Design review of a minibinder against a DUF4878 domain-containing protein

The binder covers a largely hydrophobic surface of the DUF4878 domain-containing protein from Candidatus Viridilinea mediisalina, where helices and strands present phenylalanine, methionine and isoleucine side chains alongside several glutamates. The 63-residue starting design meets this surface mainly through its first and third helices. All structures and outcomes here are computed predictions, untested by experiment.

Target sequence: MALLVALLLSACGGATTETAPPAGQAPAASEGPEDRVKGFFATLSEAFNDPNLSDEARRTELSDRLANYVEPSEQAQVRSDLQQALAEYAAADFGSMIGEEDLDIRLEVRFTVTETRLVEESADRAKVEVLEGTISTRLAGADAEQMGEFAQMINQESSISEFFGEEDDDRLIDLIKIDNVWYFTDVSDFGF

Starting binder: YSALILAILRVALKRMAKQLKKNDGDEEFVEEIEKAAGDDDFDEDELIEFLSEVAKRVLERRR

A model of the two together, with the target as the first chain:
């Protein structure tokens, strides 16, 4: 009796009329080329700021997620390159890198992409322009605060265009659609 | 280093050049950095050499 009453109350409460959000959810579940670009940079920034980046299993997971943005024929190479890049970033000794071996300093980076534009689209090709976003760098580590002017040079945020380069087409990202999924192609555009 | 890491270091180098121009940087040195940092084929050894040289110059002027 109590179970039957609970079911009727749930039905009367509108639980049976509660539906998945309308058609707007289909665009979110079905990623267009601009969504793929924004998702990649969000995932990349998450990866570079993951608190467990020293853990190889975590780097492997993040590399797999990032490589899944790239066309299948290039995924294995990109996954390997990302694994190495994340390992290098996690282990980076910036002091040693610049010849200051007694300094405990690290370079930290964050990305955002806030605006894009679909420049071209055909049945299986697209170009996306990154219009707005940021890249920020910060000097971290036990000795960072005493670095004075050197830290000032690094502790800045600027347009993400600095990451892409100076030429007009450096902000253009090529995608190809394979089996109804948009993938990055010509991955050299991202410095892999 | 991976190309992705080198791209990040290139951004850092561009920022160093901008700040050196504001503070009291050697104009020829700043121009060398700006030219090199804008080159998509920037060599890893050159990038690290420029980063090290900027650090050396800035830390030497530290008092």
């Amino acid at each position: 009796m109590a179970l039957l009453v609970a079911l009727l109350l749930s039905a009367c409460g509108g639980a049976t009329t509660e539906t998945a959000p309308p058609a707007g959810q289909a665009p979110a579940a079905s990623e267009g080329p601009e969504d793929r670009v924004k998702g990649f940079f969000a995932t990349l920034s998450e990866a570079f700021n993951d608190p467990n980046l020293s853990d190889e299993a975590r780097r492997t997971e993040l590399s797999d997620r990032l490589a899944n943005y790239v066309e299948p024929s290039e995924q294995a190479q990109v996954r390997s390159d990302l694994q190495q890049a994340l390992a290098e970033y996690a282990a980076a000794d910036f002091g040693s890198m610049i010849g200051e071996e007694d300094l405990d300093i690290r370079l930290e980076v964050r990305f955002t992409v806030t605006e894009t534009r679909l420049v071209e689209e055909s049945a299986d090709r697209a170009k996306v322009e990154v219009l707005e976003g940021t890249i920020s760098t910060r000097l971290a580590g036990a000795d960072a605060e005493q670095m004075g002017e050197f830290a000032q040079m690094i502790n800045q945020e600027s347009s993400i265009s600095e990451f892409f380069g100076e030429e007009d087409d450096d902000r253009l990202i090529d995608l190809i659609k394979i089996d109804n999924v948009w993938y990055f192609t010509d991955v050299s555009d991202f410095g892999f | 280093y991976s190309a992705l890491i080198l791209a990040i270091l290139r951004v850092a180098l561009k920022r160093m050049a901008k700040q050196l121009k504001k503070n009291d940087g050697d104009e020829e040195f700043v121009e060398e950095i700006e030219k090199a940092a804008g080159d998509d084929d920037f060599d890893e050894d050159e990038l690290i050499e420029f980063l090290s040289e900027v650090a050396k110059r800035v830390l030497e002027r530290r008092r």

Each candidate carries mutations in the binder and is compared with the parent, the best design up to that point.

1. Ala3 to Leu, Ile5 to Arg and Val58 to Ala replace residues touching, respectively, target Gly191, target Ala85 and Tyr89, and target Glu149, Phe150 and Met153. Introduced together, they give a severely compromised predicted affinity. The binder shifts, and Arg5 only grazes target Met97. A charge at a hydrophobic contact is a plausible cause, though no mutation is isolated.

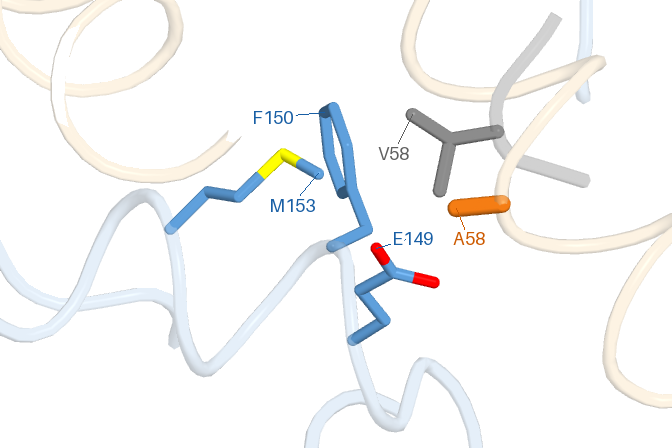
Val58 to Ala beside target Glu149, Phe150 and Met153, with the old side chain gray, the new one orange and target residues blue. Throughout, dashed lines are the polar contacts of just the one model drawn; the description keeps to bonds found in a majority of the models.

2. Tyr1 to Lys, Leu20 to Ile and Leu51 to Phe alter contacts with target Glu88 and Met97, Met153 and, faintly, Ile98, respectively. Binding is expected to decrease relative to the parent. Phe51 reaches target Phe94, Met97 and Ile98, but binder Ser2 and Leu4 leave target Ala85, suggesting that a loosened N-terminus outweighs the added packing.

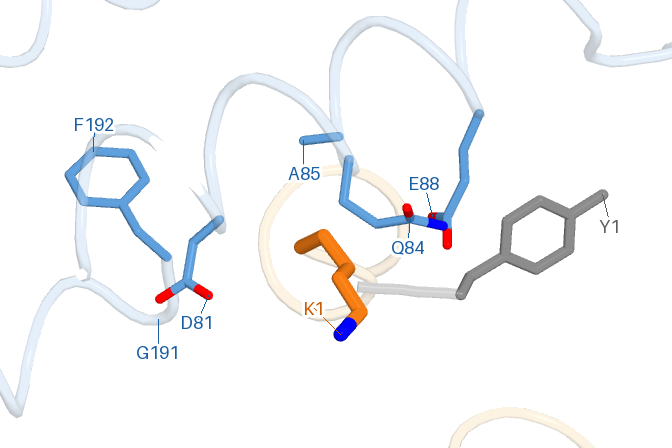
Tyr1 to Lys near target Asp81, Gln84, Ala85 and Glu88, with the old binder overlaid on the new pose.

3. Tyr1 to Ile and Ile5 to Leu change residues lying against target Ala85, Glu88, Tyr89 and Met97, while Arg62 to Phe changes one skimming target Gln146. The mutations sharply compromise predicted affinity. The binder cannot be placed reliably, so contacts offer no explanation.

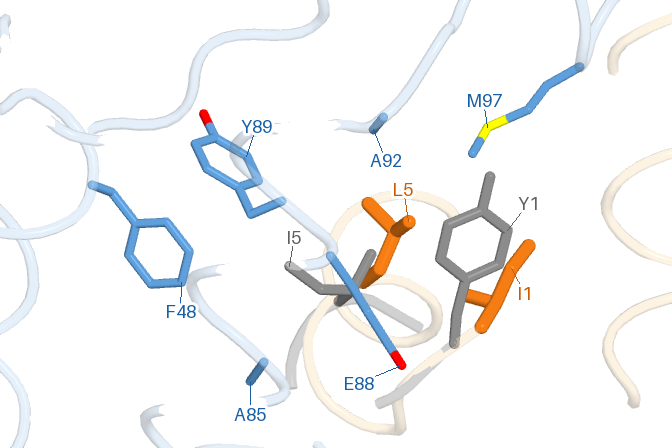
Ile5 to Leu and Tyr1 to Ile near target Phe48, Ala85, Glu88, Tyr89 and Met97.

4. Ser2 to Arg, Lys14 to Tyr and Arg61 to Lys all replace partners of target glutamates: Ser2 hydrogen-bonds to Glu88, Lys14 engages Glu166 and the Glu162 backbone, and Arg61 pairs with Glu149. Next to the parent, this candidate is predicted to bind far worse. Lys61 keeps its salt bridge, but the binder moves and positions 2 and 14 lose their polar bonds, the likelier source of harm.

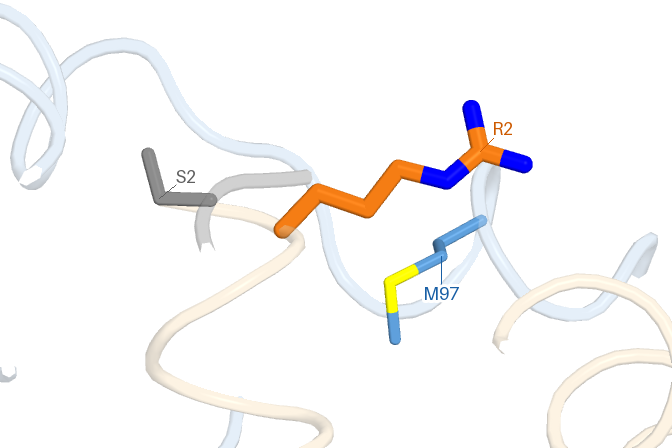
Ser2 to Arg near target Met97, with the old binder overlaid on the new pose.

5. Leu9 to Phe enlarges a residue touching target Met97, and Asn23 to Arg replaces one hydrogen-bonded to target Glu149. Predicted affinity holds about steady, and the parent is retained. Phe9 adds target Leu107, and Arg23 forms a salt bridge with target Glu149 as binder Arg61 loses its own, so the result may amount to a trade.

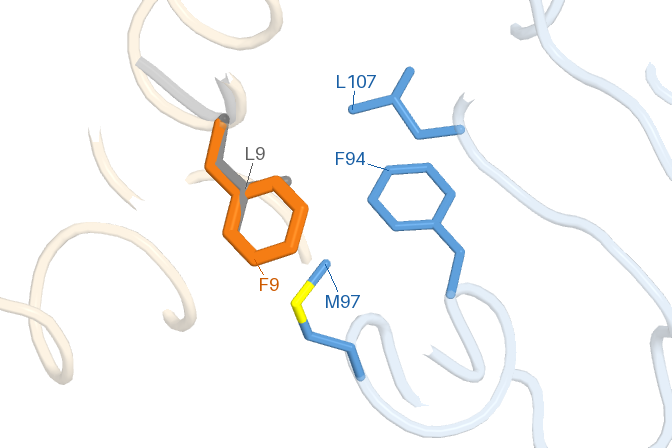
Leu9 to Phe with target Phe94, Met97 and Leu107.

6. Arg10 to Tyr changes a residue brushing target Phe163, and Leu20 to Glu changes one resting on target Met153. In modelled binding, the parent has a large advantage. Neither new residue holds a stable contact, and the binder shifts. Glutamate probably suits neither the nonpolar methionine nor this acidic surface.

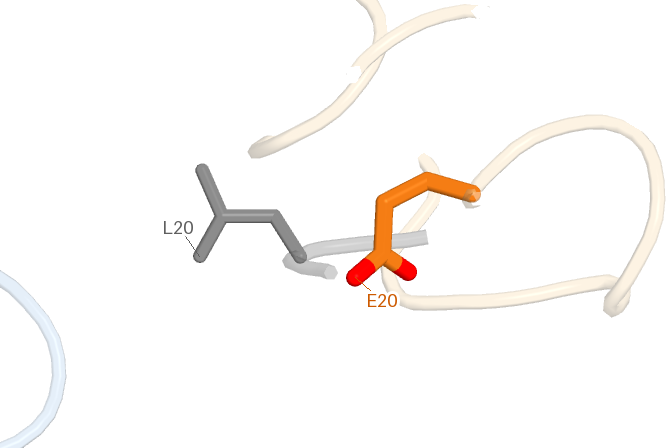
Leu20 to Glu, with the old binder overlaid on the new pose and no target residue near enough to draw.

7. Leu9 to Ile and Arg10 to Gln alter the contact with target Met97 and the faint one with target Phe163. In the binder, they give a reduced predicted affinity. Ile9 scarcely reaches Met97, and the binder repositions. Branching near the backbone may fit position 9 poorly, although Gln10 could contribute.

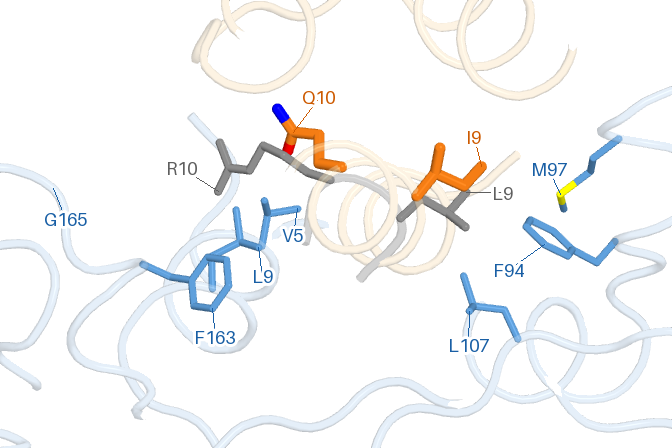
Leu9 to Ile and Arg10 to Gln near target Phe94, Met97, Leu107 and Phe163.

8. Ser2 to Tyr replaces a partner of target Ala85 and Glu88. Arg15 to Tyr replaces a residue that hydrogen-bonds to target Ile135, Thr137, Gln156 and Ser158 and pairs with target Glu162. With both in place, binding is expected to fall far below the parent's. No dependable binding geometry emerges, so crowding by the rings is only a guess.

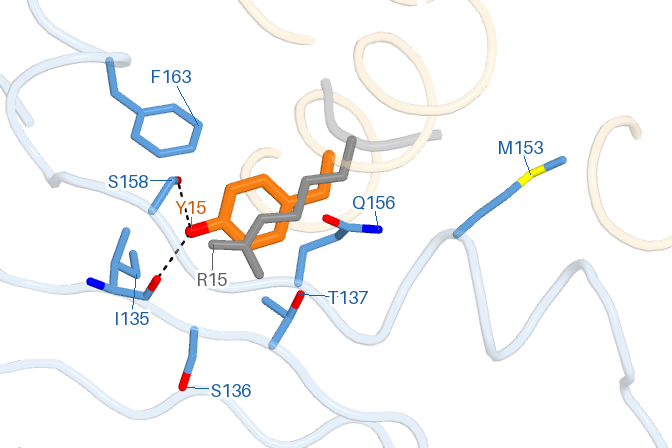
Arg15 to Tyr near target Ile135, Thr137, Gln156 and Ser158.

9. Arg10 to Pro and Ile48 to Tyr change residues that graze target Phe163 and lie against target Met97, respectively. The pair greatly compromises predicted affinity. The binder's placement is too uncertain to interpret, though proline may well disrupt the first helix.

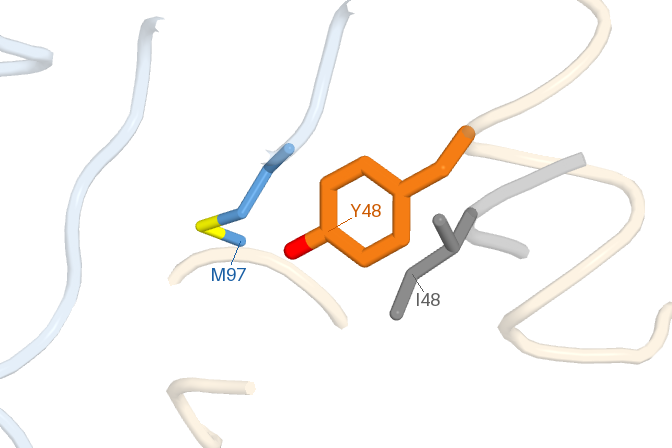
Ile48 to Tyr with target Met97.

10. Gln19 to Tyr replaces a residue touching target Met153, and Ser52 to Arg replaces one that touches target Ile98 and hydrogen-bonds to its backbone. Next to the parent, this candidate is predicted to bind better, and both mutations carry forward. Tyr19 keeps Met153 and hydrogen-bonds to target Glu149 and Gln152, while Arg52 bonds to the backbone of target Ser96 and Met97. Both seem to combine packing with longer polar reach, and either could account for the gain.

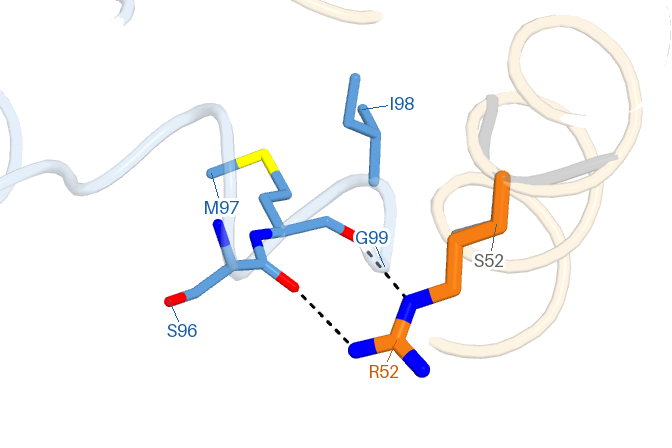
Ser52 to Arg with target Ser96, Met97, Ile98 and Gly99.

11. Leu9 to Asp alters the contact with target Met97, and Ala55 to Val enlarges a residue against target Ile98 and Phe150. Predicted affinity declines steeply. Val55 keeps both neighbours, whereas Asp9 has no lasting partner, which points to the cost of a charge at a hydrophobic position.

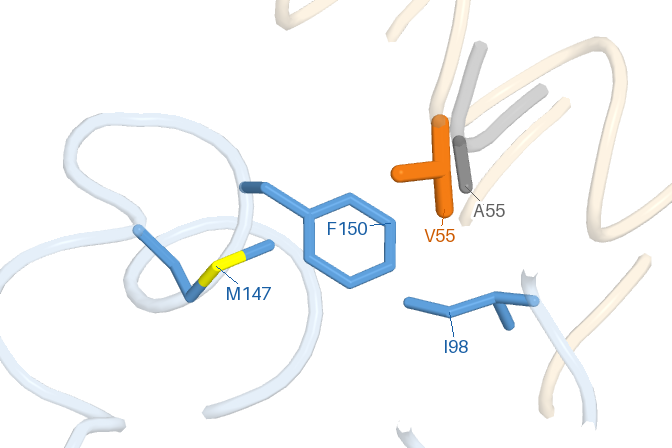
Ala55 to Val with target Ile98, Met147 and Phe150.

12. Ala7 to Asn changes a residue touching target Phe163, and Arg15 to Gln replaces the arginine bonded to the target's strands and Glu162. Against the parent, the predicted advantage goes to the candidate, and both mutations are kept. Asn7 still touches Phe163 and adds a hydrogen bond to its backbone, Gln15 retains target Gln156 and Ser158, and binder Lys14 picks up the Glu162 salt bridge. Arginine's larger network thus appears dispensable alongside Asn7.

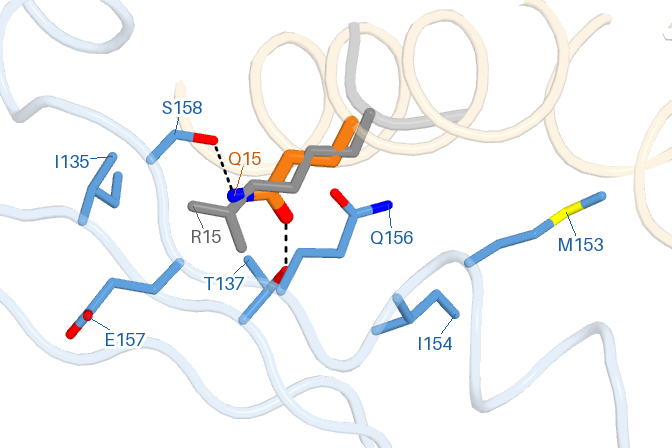
Arg15 to Gln near target Ile135, Thr137, Gln156 and Ser158.

13. Arg10 to Ala removes a side chain now hydrogen-bonded to the backbone of target Glu162 and Phe163, and Val54 to Asp replaces one touching target Met153. Together they give a roughly conserved predicted affinity, and the parent stays. Ala10 makes no persistent contact, and Asp54 still meets Met153. The contacts do not explain why the lost bonds and added charge cost so little.

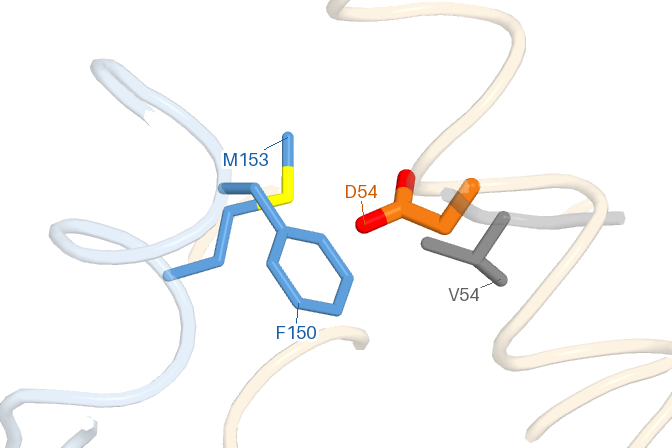
Val54 to Asp with target Phe150 and Met153.

14. Ile5 to Thr alters packing against target Phe48, Ala85 and Tyr89, Arg10 to Gly removes the side chain bonded to target Glu162 and Phe163, and Leu51 to Phe enlarges a residue skimming target Met97 and Ile98. Binding is expected to decrease relative to the parent. Phe51 gains hydrophobic contacts, but Thr5 makes only glancing ones, the binder shifts and its Asn7 leaves target Phe163. Reduced hydrophobic bulk and a glycine-weakened helix may both contribute.

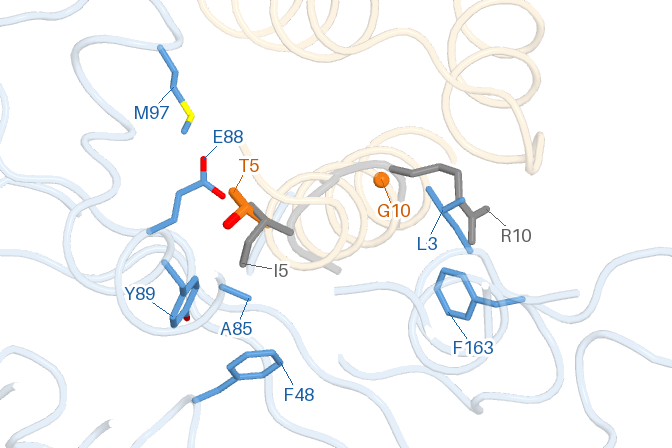
Ile5 to Thr and Arg10 to Gly near target Phe48, Ala85, Tyr89 and Phe163.

15. Tyr1 to Ser, Ala12 to Leu and Val58 to Ala change residues touching, respectively, target Glu88 and Met97, target Leu107, and target Glu149, Phe150 and Met153. The mutations boost predicted affinity and are all kept. Ser1 and Ala58 touch less of the target, while Leu12 spans target Leu107, Thr137 and Ile154. Filling that space is the likeliest benefit, although Leu12 is not tested alone.

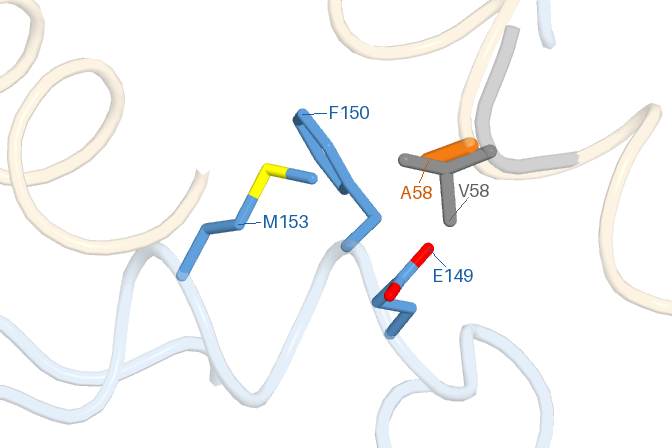
Val58 to Ala with target Glu149, Phe150 and Met153.

Candidate 15 is the best design overall, with a confidently modelled interface and far better predicted binding than the start. It carries Tyr1 to Ser, Ala7 to Asn, Ala12 to Leu, Arg15 to Gln, Gln19 to Tyr, Ser52 to Arg and Val58 to Ala.

Final binder: SSALILNILRVLLKQMAKYLKKNDGDEEFVEEIEKAAGDDDFDEDELIEFLREVAKRALERRR

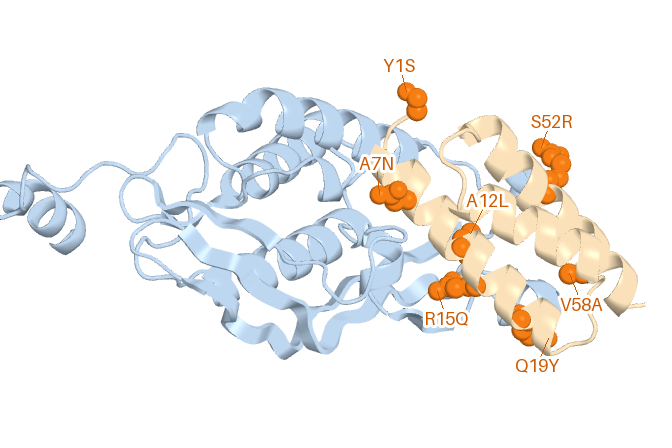
The final complex, with the target pale blue, the binder pale orange and side chains that differ from the start as orange spheres.

The predictions favor a first helix with a continuous hydrophobic face: binder Leu4, Ile5, Ile8 and Val11 against target Phe48, Ala85, Val109, Ile135 and Phe163, then binder Leu12, Met16 and Leu20 against target Leu107, Phe150, Met153 and Ile154. Around that face, they favor hydrogen-bonding side chains at binder positions 7, 15 and 19 (Asn, Gln and Tyr), with Lys14 and Lys18 meeting target glutamates. On the third helix, binder Ile48, Leu51 and Ala55 cover target Met97, Ile98 and Phe150, Arg52 reaches the target backbone, and alanine suffices at 58.

Because mutations always come in groups, the cautions are inferences. The predictions disfavor charge at binder positions 5, 9 and 20, large side chains at 2, and proline or glycine within the first helix. Every candidate that replaces Ile5 or introduces Phe51 fares worse, and added packing elsewhere appears not to compensate for unseating the first helix.